The target is an MmcQ/YjbR family DNA-binding protein from an Acidobacteriota bacterium: MSYEAMRRLALALPGVEEGTCYGTPAWRVAGKLFARLREDGALVLRTDLDERERLMSSDPEAFYVTDHYLAYPWVLVRLSNVRRDRLRALIDSAWQRSAPKTLRADVGPRGKKA

The starting binder is a nanobody: EVQLVESGGGLVQPGGSLRLSCAASGVTSSIVASGWFRQAPGKGREFVATHARIGSGYRTNYADSVKGRFTISRDNAGNSVYLQMNSLRAEDTAVYYCLFEEERNIEGLITTEYWGQGTQVTVSS

This is the structural model for those sequences.
């Protein structure tokens, strides 16, 4: 996946605004960070510690963590090693972990995102 | 409370130059980055440039669309950030917003953004 394709996936979600985190691109919903790009091109995504372990175990070439994030619910993603459909699902999940309940309610079982 | 005031916008012809300024007040010692975004009518905010602390030094980043034409800088005290815009084009027309990032030690290295009110830049013949 390219950066521009990833960026479009993030911005398509309800209430997402682009800003920065330590001077590199970042995406927030209602002020809560769910994704940021590192200078080296790695995408840092909100997750939980159990899911991070599963991702890293199943696909260590795509998913990893650094000491800096080890105690926190973030996973690092090598964009070149992740397919679009999988990255979309991961970004959507990161957004759901951070979005307020009212925004999540706009995405019904069969509906489109608002 | 951190407050930001942009200045330096205006009307300029293609190929011209402008220098934007952003002054911060109420700044704490935990400001780790500053920068500029812009928003054209009917579009979302887009990244332009940042100046960010990296260890004991600093790093600048630019959007591809402005590399080589725009230069971000800050004063020695770090309370003001500037954007020198050269070789301006019609597509640079937008409201330009400055931002400052305050470090928050919540769930990792997370920052809070403070945004200015914006200054209009219009590039038109």

Residues are numbered sequentially along each chain, without an antibody scheme. The site centers on a target strand, E18 to C21, and the loop residues Y22 and G23, with R28, E39, H68 and Y72 around them. The binder reaches it with all three CDRs and part of its framework.

All structures and outcomes here are computed predictions, not measurements. Each step mutates the best binder so far, called the reference.

## Step 1: CDR1 to CDR3

When you put V32->P + R59->S + E101->R into the binder, predicted affinity falls sharply. In the reference, V32 packs on target Y22 and R59 on target E39, while E101 hydrogen-bonds to target T20 and the backbone of Y22 and G23. The variant has no reliable pose. Arginine cannot accept hydrogen bonds as glutamate does, a plausible cause among three.

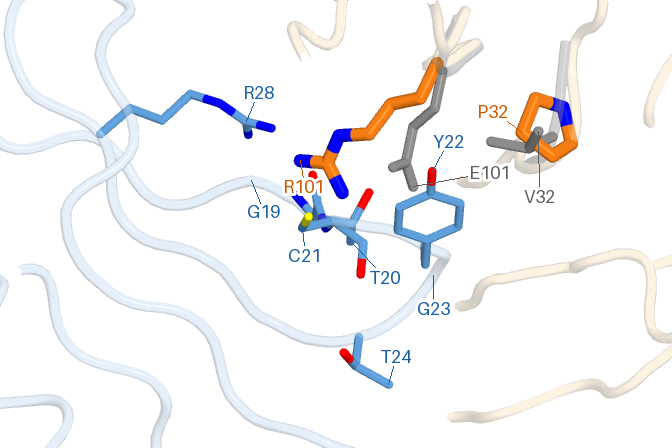
E101->R and V32->P overlaid on the reference pose near target T20 to G23, with old side chains gray, new ones orange and target residues blue. The close-ups each come from a single predicted structure, whose polar contacts are dashed; the description keeps to bonds found in a majority of the models.

## Step 2: Positions 59, 105 and 111

In the R59->Y + N105->Y + T111->M variant, the modelled interaction is greatly weakened. Binder N105 only grazes target Y72, but T111 packs on Y22 and hydrogen-bonds to R28. Methionine lacks threonine's hydroxyl, which may help explain why no clear pose emerges.

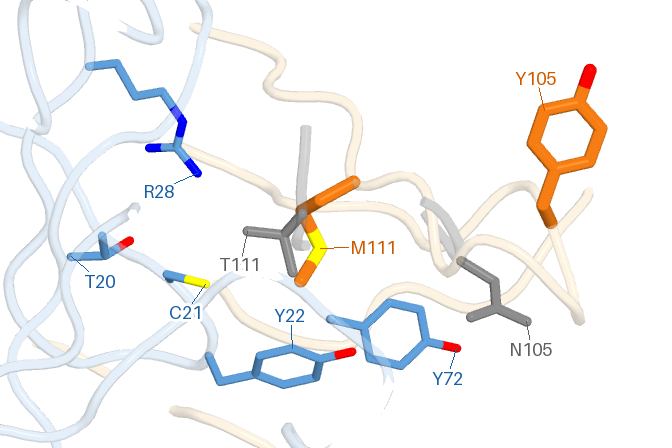
T111->M and N105->Y overlaid on the reference pose near target Y22, R28 and Y72.

## Step 3: Along CDR3

With L99->R + E103->K + L109->T, the binder is predicted to grip much worse. Its E103 hydrogen-bonds to target Y22, L109 packs on H68, and L99 brushes T20. Lysine cannot replace glutamate as an acceptor, though without a settled pose the blame is uncertain.

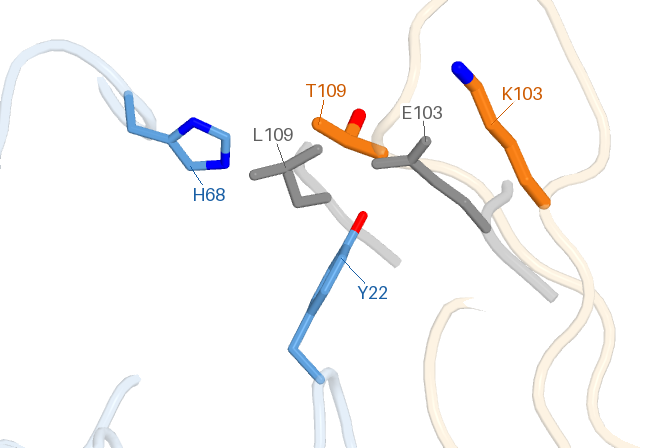
L109->T and E103->K overlaid on the reference pose beside target Y22 and H68.

## Step 4: Positions 59 and 107

The R59->W + E107->R variant loses much of its predicted affinity and its defined pose. Binder E107 forms a salt bridge with target R46, so an arginine there could be repelled. The bulky tryptophan near target E39 may also contribute.

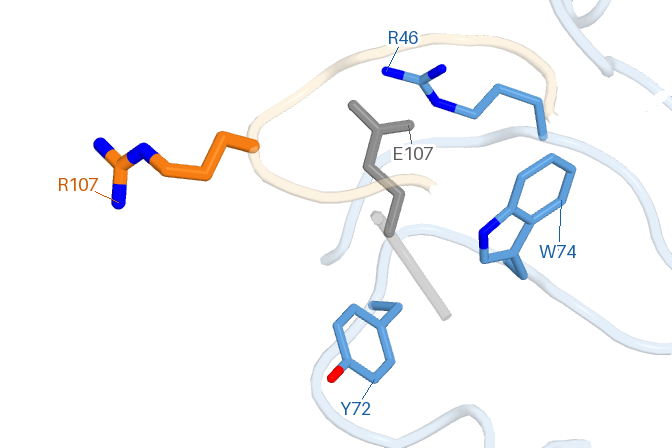
E107->R overlaid on the reference pose near target R46, Y72 and W74.

## Step 5: Around the site

For V32->I + R59->Y + E107->W + L109->E, computed affinity falls far below the reference. All four original residues touch the target, at Y22, E39, R46 and H68 respectively. The new placement is too uncertain to show which change matters.

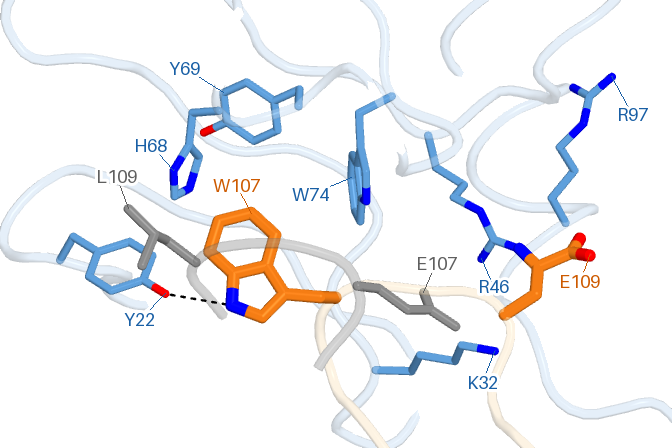
E107->W and L109->E near target R46, H68 and W74.

## Step 6: Three light contacts

Putting A52->R + L99->Q + G108->Y into the binder lowers predicted affinity steeply, leaving no dependable pose. The original residues make only glancing contacts. Binder A52 lies beside target Y22 and G23, where an arginine may not fit.

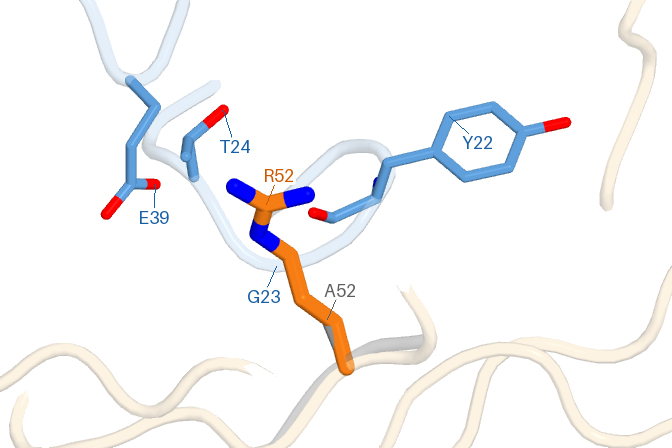
A52->R overlaid on the reference pose beside target Y22, G23 and E39.

## Step 7: Positions 109 and 113

In the L109->D + E113->L variant, the modelled interaction is strengthened. The contacts do not explain why. Binder D109 has no lasting contact where leucine packed on target H68. L113 still packs on target R28 but gives up glutamate's salt bridge and its hydrogen bond to T20. Binder E103 also stops packing on Y22. Both mutations enter the reference.

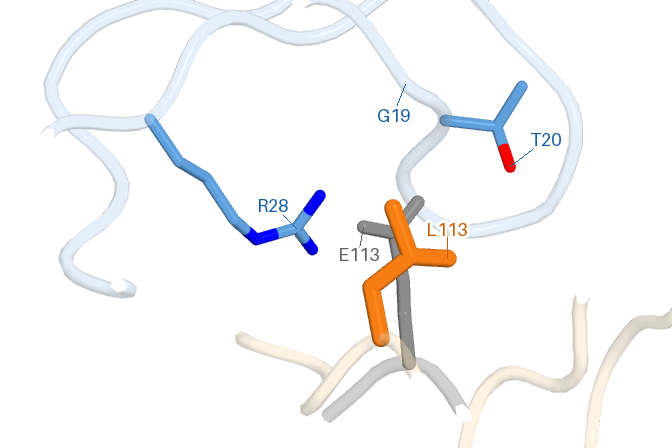
E113->L beside target G19, T20 and R28.

## Step 8: Positions 33, 50, 52 and 110

With A33->P + T50->S + A52->K + I110->L, the predicted grip is far worse, with no clear pose. In the reference, binder A33 packs on target Y22, T50 hydrogen-bonds to the G23 backbone, and I110 now rests on L33. A long side chain at 52 again accompanies a loss, suggesting limited room.

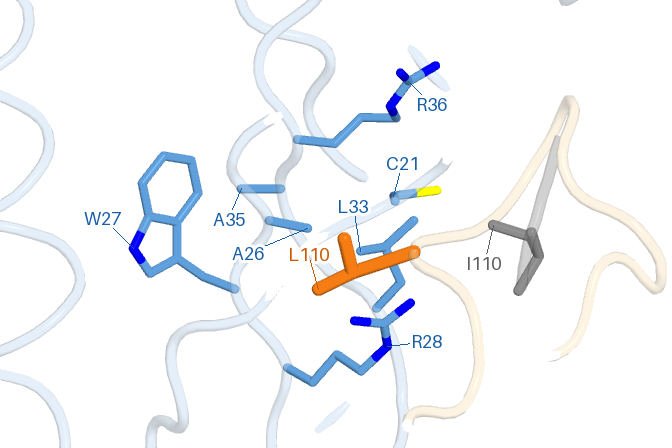
I110->L overlaid on the reference pose near target R28, L33 and R36.

## Step 9: Positions 101, 108 and 110

The E101->T + G108->V + I110->L variant loses predicted affinity heavily and has no trustworthy pose. Threonine is probably too short to reproduce binder E101's bonds to the target loop, although the changes beside target Y72 and L33 could also matter.

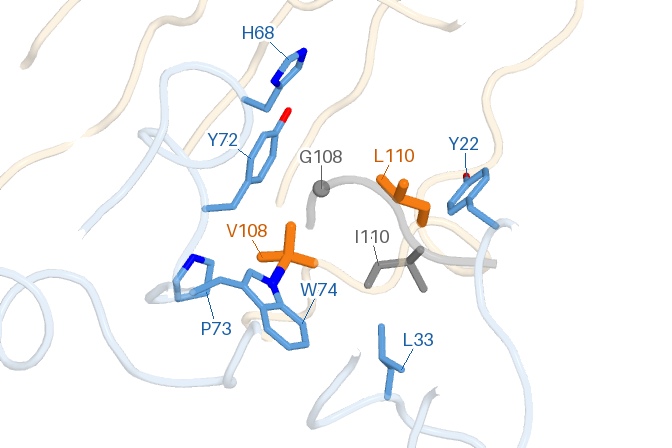
I110->L and G108->V near target L33, Y72 and W74.

## Step 10: Positions 32, 101 and 108

For V32->F + E101->S + G108->S, expected affinity drops far below the reference, and the pose is unresolved. Serine at binder 101 lacks glutamate's reach and charge, and phenylalanine may crowd target Y22 where valine packed.

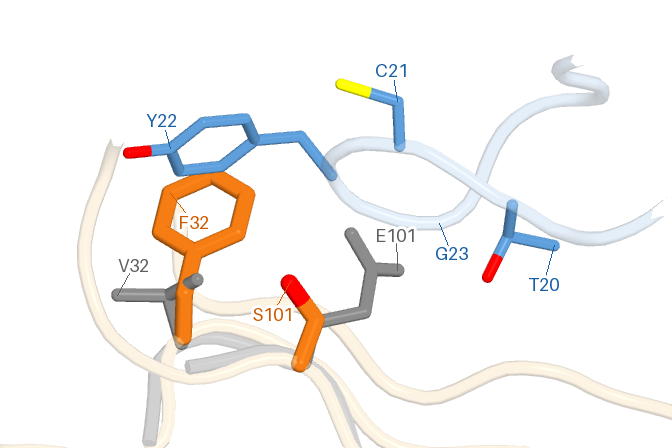
E101->S and V32->F overlaid on the reference pose at target T20 to G23.

## Step 11: CDR2 and CDR3

When you introduce T50->N + L99->I + I110->T + L113->Y, predicted affinity falls sharply. Binder T50 fits against target T20 and G23, and asparagine may disturb that fit. Packing on target L33 and R28 is also at stake, but no firm pose separates these effects.

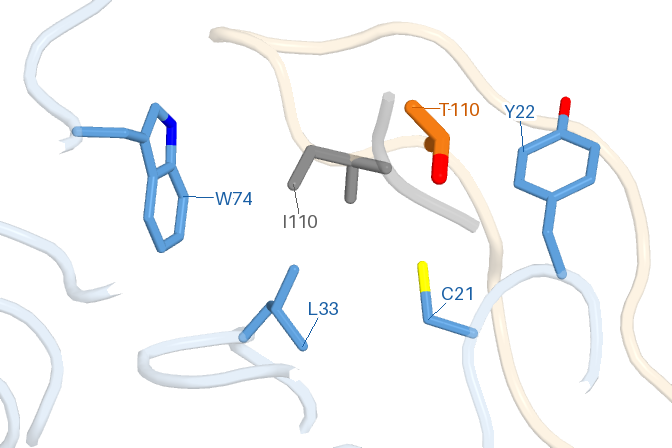
I110->T near target C21, Y22, L33 and W74.

## Step 12: CDR1 and CDR3

In the A33->S + E107->M + D109->N + T111->M variant, the computed interaction is much weakened, with no convincing pose. Binder E107 and D109 contribute little contact in this reference. Suspicion therefore falls on A33 and T111, which both pack on target Y22, with T111 also bonding to R28.

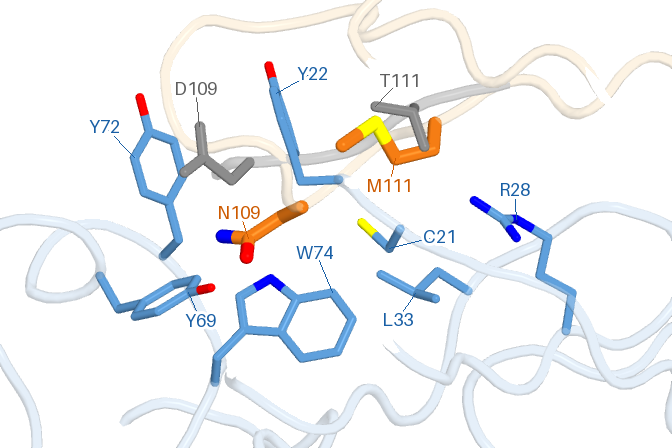
T111->M and D109->N overlaid on the reference pose near target Y22, R28 and Y69.

## Step 13: Larger side chains in CDR3

With L99->I + E107->W + G108->F + I110->Y, the binder is predicted to grip better, and all four mutations carry forward. Binder F108 packs on target Y72, which glycine hardly reached. W107 grazes Y72, I99 still brushes T20, and Y110 loses the L33 contact.

Elsewhere, binder F47 gains packing on target T20 and P25, and R45 bonds to R7, while the A33–Y22 and L113–R28 binder–target contacts disappear. The aromatic pairing at 108 may help, but it is not tested alone.

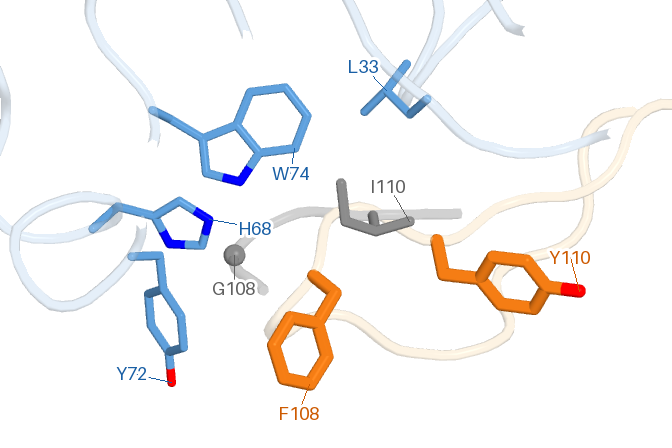
I110->Y and G108->F near target L33, H68, Y72 and W74.

## Step 14: Positions 109 and 113

The D109->K + L113->F variant loses much of its predicted affinity and has no settled pose. In the new reference, binder D109 forms a salt bridge with target R36 and hydrogen-bonds to H68 and Y69, while L113 packs on G19 and T20. Reversing the charge beside R36 is a likely penalty.

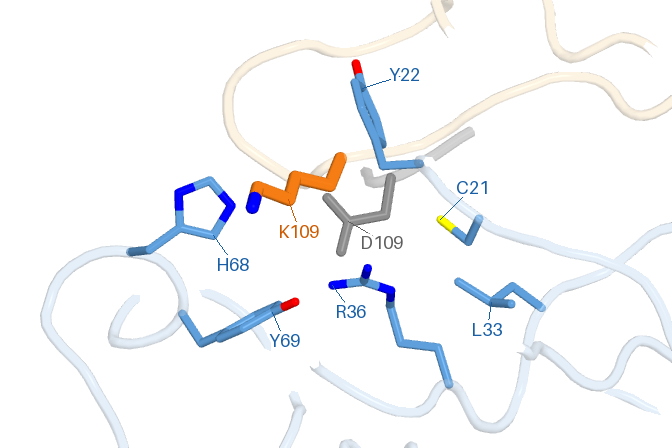
D109->K among target Y22, R36, H68 and Y69.

## Step 15: Positions 103 and 109

For E103->T + D109->Y, modelled affinity falls far below the reference. Binder T103 loses the hydrogen bond to target Y22, and Y109 trades aspartate's polar network for a faint touch on C21. The pose shifts, and binder F108 leaves target Y72. The two acids may help hold CDR3 in place.

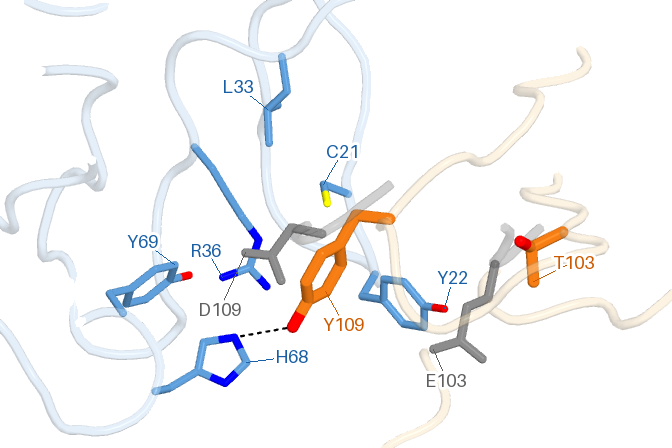
D109->Y and E103->T near target C21, Y22, R36 and H68.

## Step 16: Positions 54 and 111

Putting I54->L + T111->Q into the binder cuts predicted affinity sharply and leaves the pose uncertain. Binder I54 has no consistent contact, whereas T111 bonds to target T20 and R28. Glutamine is polar but longer, so threonine's compact shape probably matters.

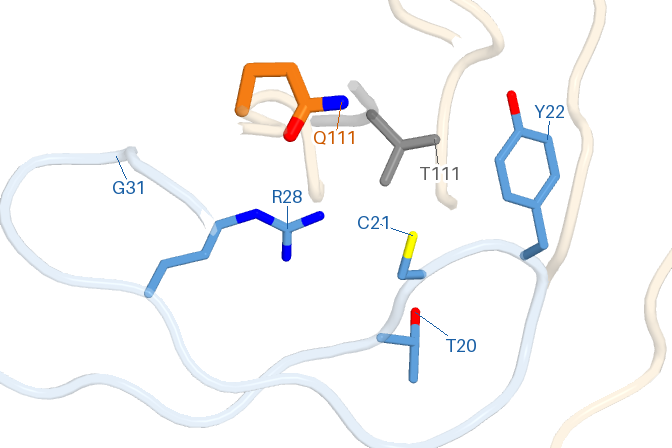
T111->Q overlaid on the reference pose near target T20, Y22 and R28.

## Step 17: Positions 59 and 108

In the R59->W + F108->H variant, the predicted interaction is greatly weakened, with no reliable pose. Histidine offers a smaller, more polar ring to target Y72, and tryptophan may be awkward where arginine packed on E39. Either could be responsible.

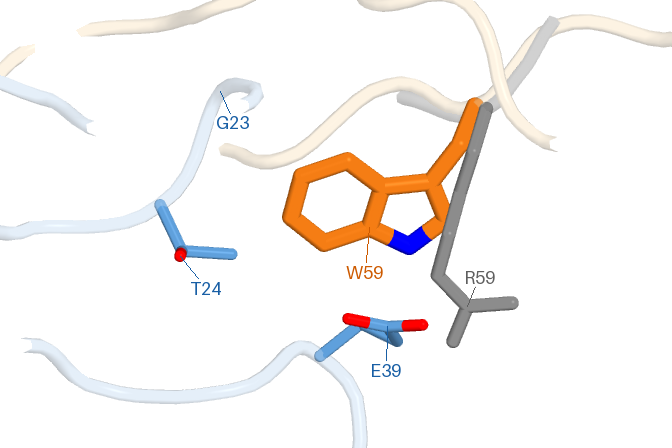
R59->W beside target G23, T24 and E39.

## Step 18: CDR1 and CDR2

With S30->N + I54->V + R59->G, the predicted grip improves, and this variant becomes the reference. Binder V54 now packs on target E39, while G59 loses that contact and position 30 still makes no steady one. Removing arginine may make room for valine's approach, though the mutations are not separated.

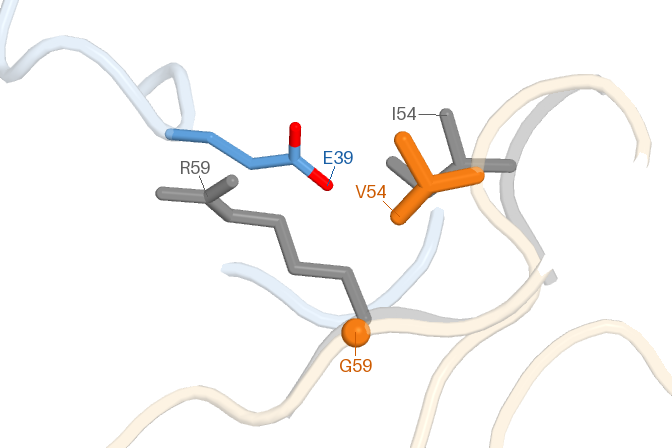
R59->G and I54->V beside target E39.

## What the target wants

The best design combines steps 7, 13 and 18. It is predicted to bind far better than the start, with a moderately confident interface: EVQLVESGGGLVQPGGSLRLSCAASGVTSNIVASGWFRQAPGKGREFVATHARVGSGYGTNYADSVKGRFTISRDNAGNSVYLQMNSLRAEDTAVYYCIFEEERNIWFDYTTLYWGQGTQVTVSS

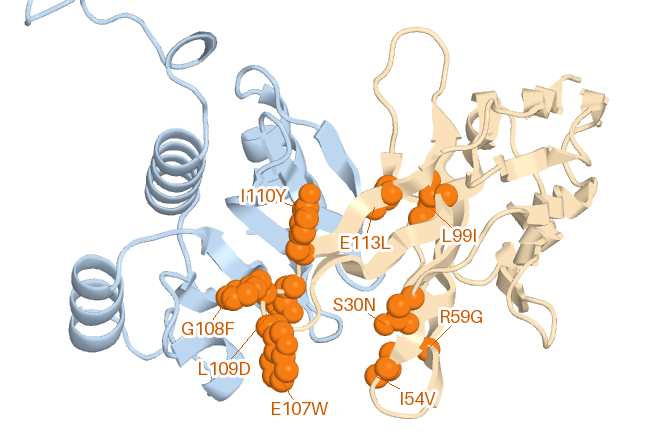
The final complex, with the target pale blue, the binder pale orange and side chains that differ from the start as orange spheres.

The predictions favor a polar core on the target's T20 to G23 stretch: binder E101 bonding to T20 and the loop backbone, E103 to Y22, and T50 and N61 to the G23 backbone. Nearby, they favor a compact T111 bonding to target R28 and an aspartate at 109 bonding to H68.

Hydrophobic packing surrounds that core, with binder V32 on target Y22, F37, F47 and L113 along the strand, F108 on Y72 and V54 on E39.

The predictions argue against replacing binder E101, E103 or T111, against long cationic residues at 52, lysine or tyrosine at 109, and large aromatics at 59. Every step combines mutations, so these preferences remain inferences.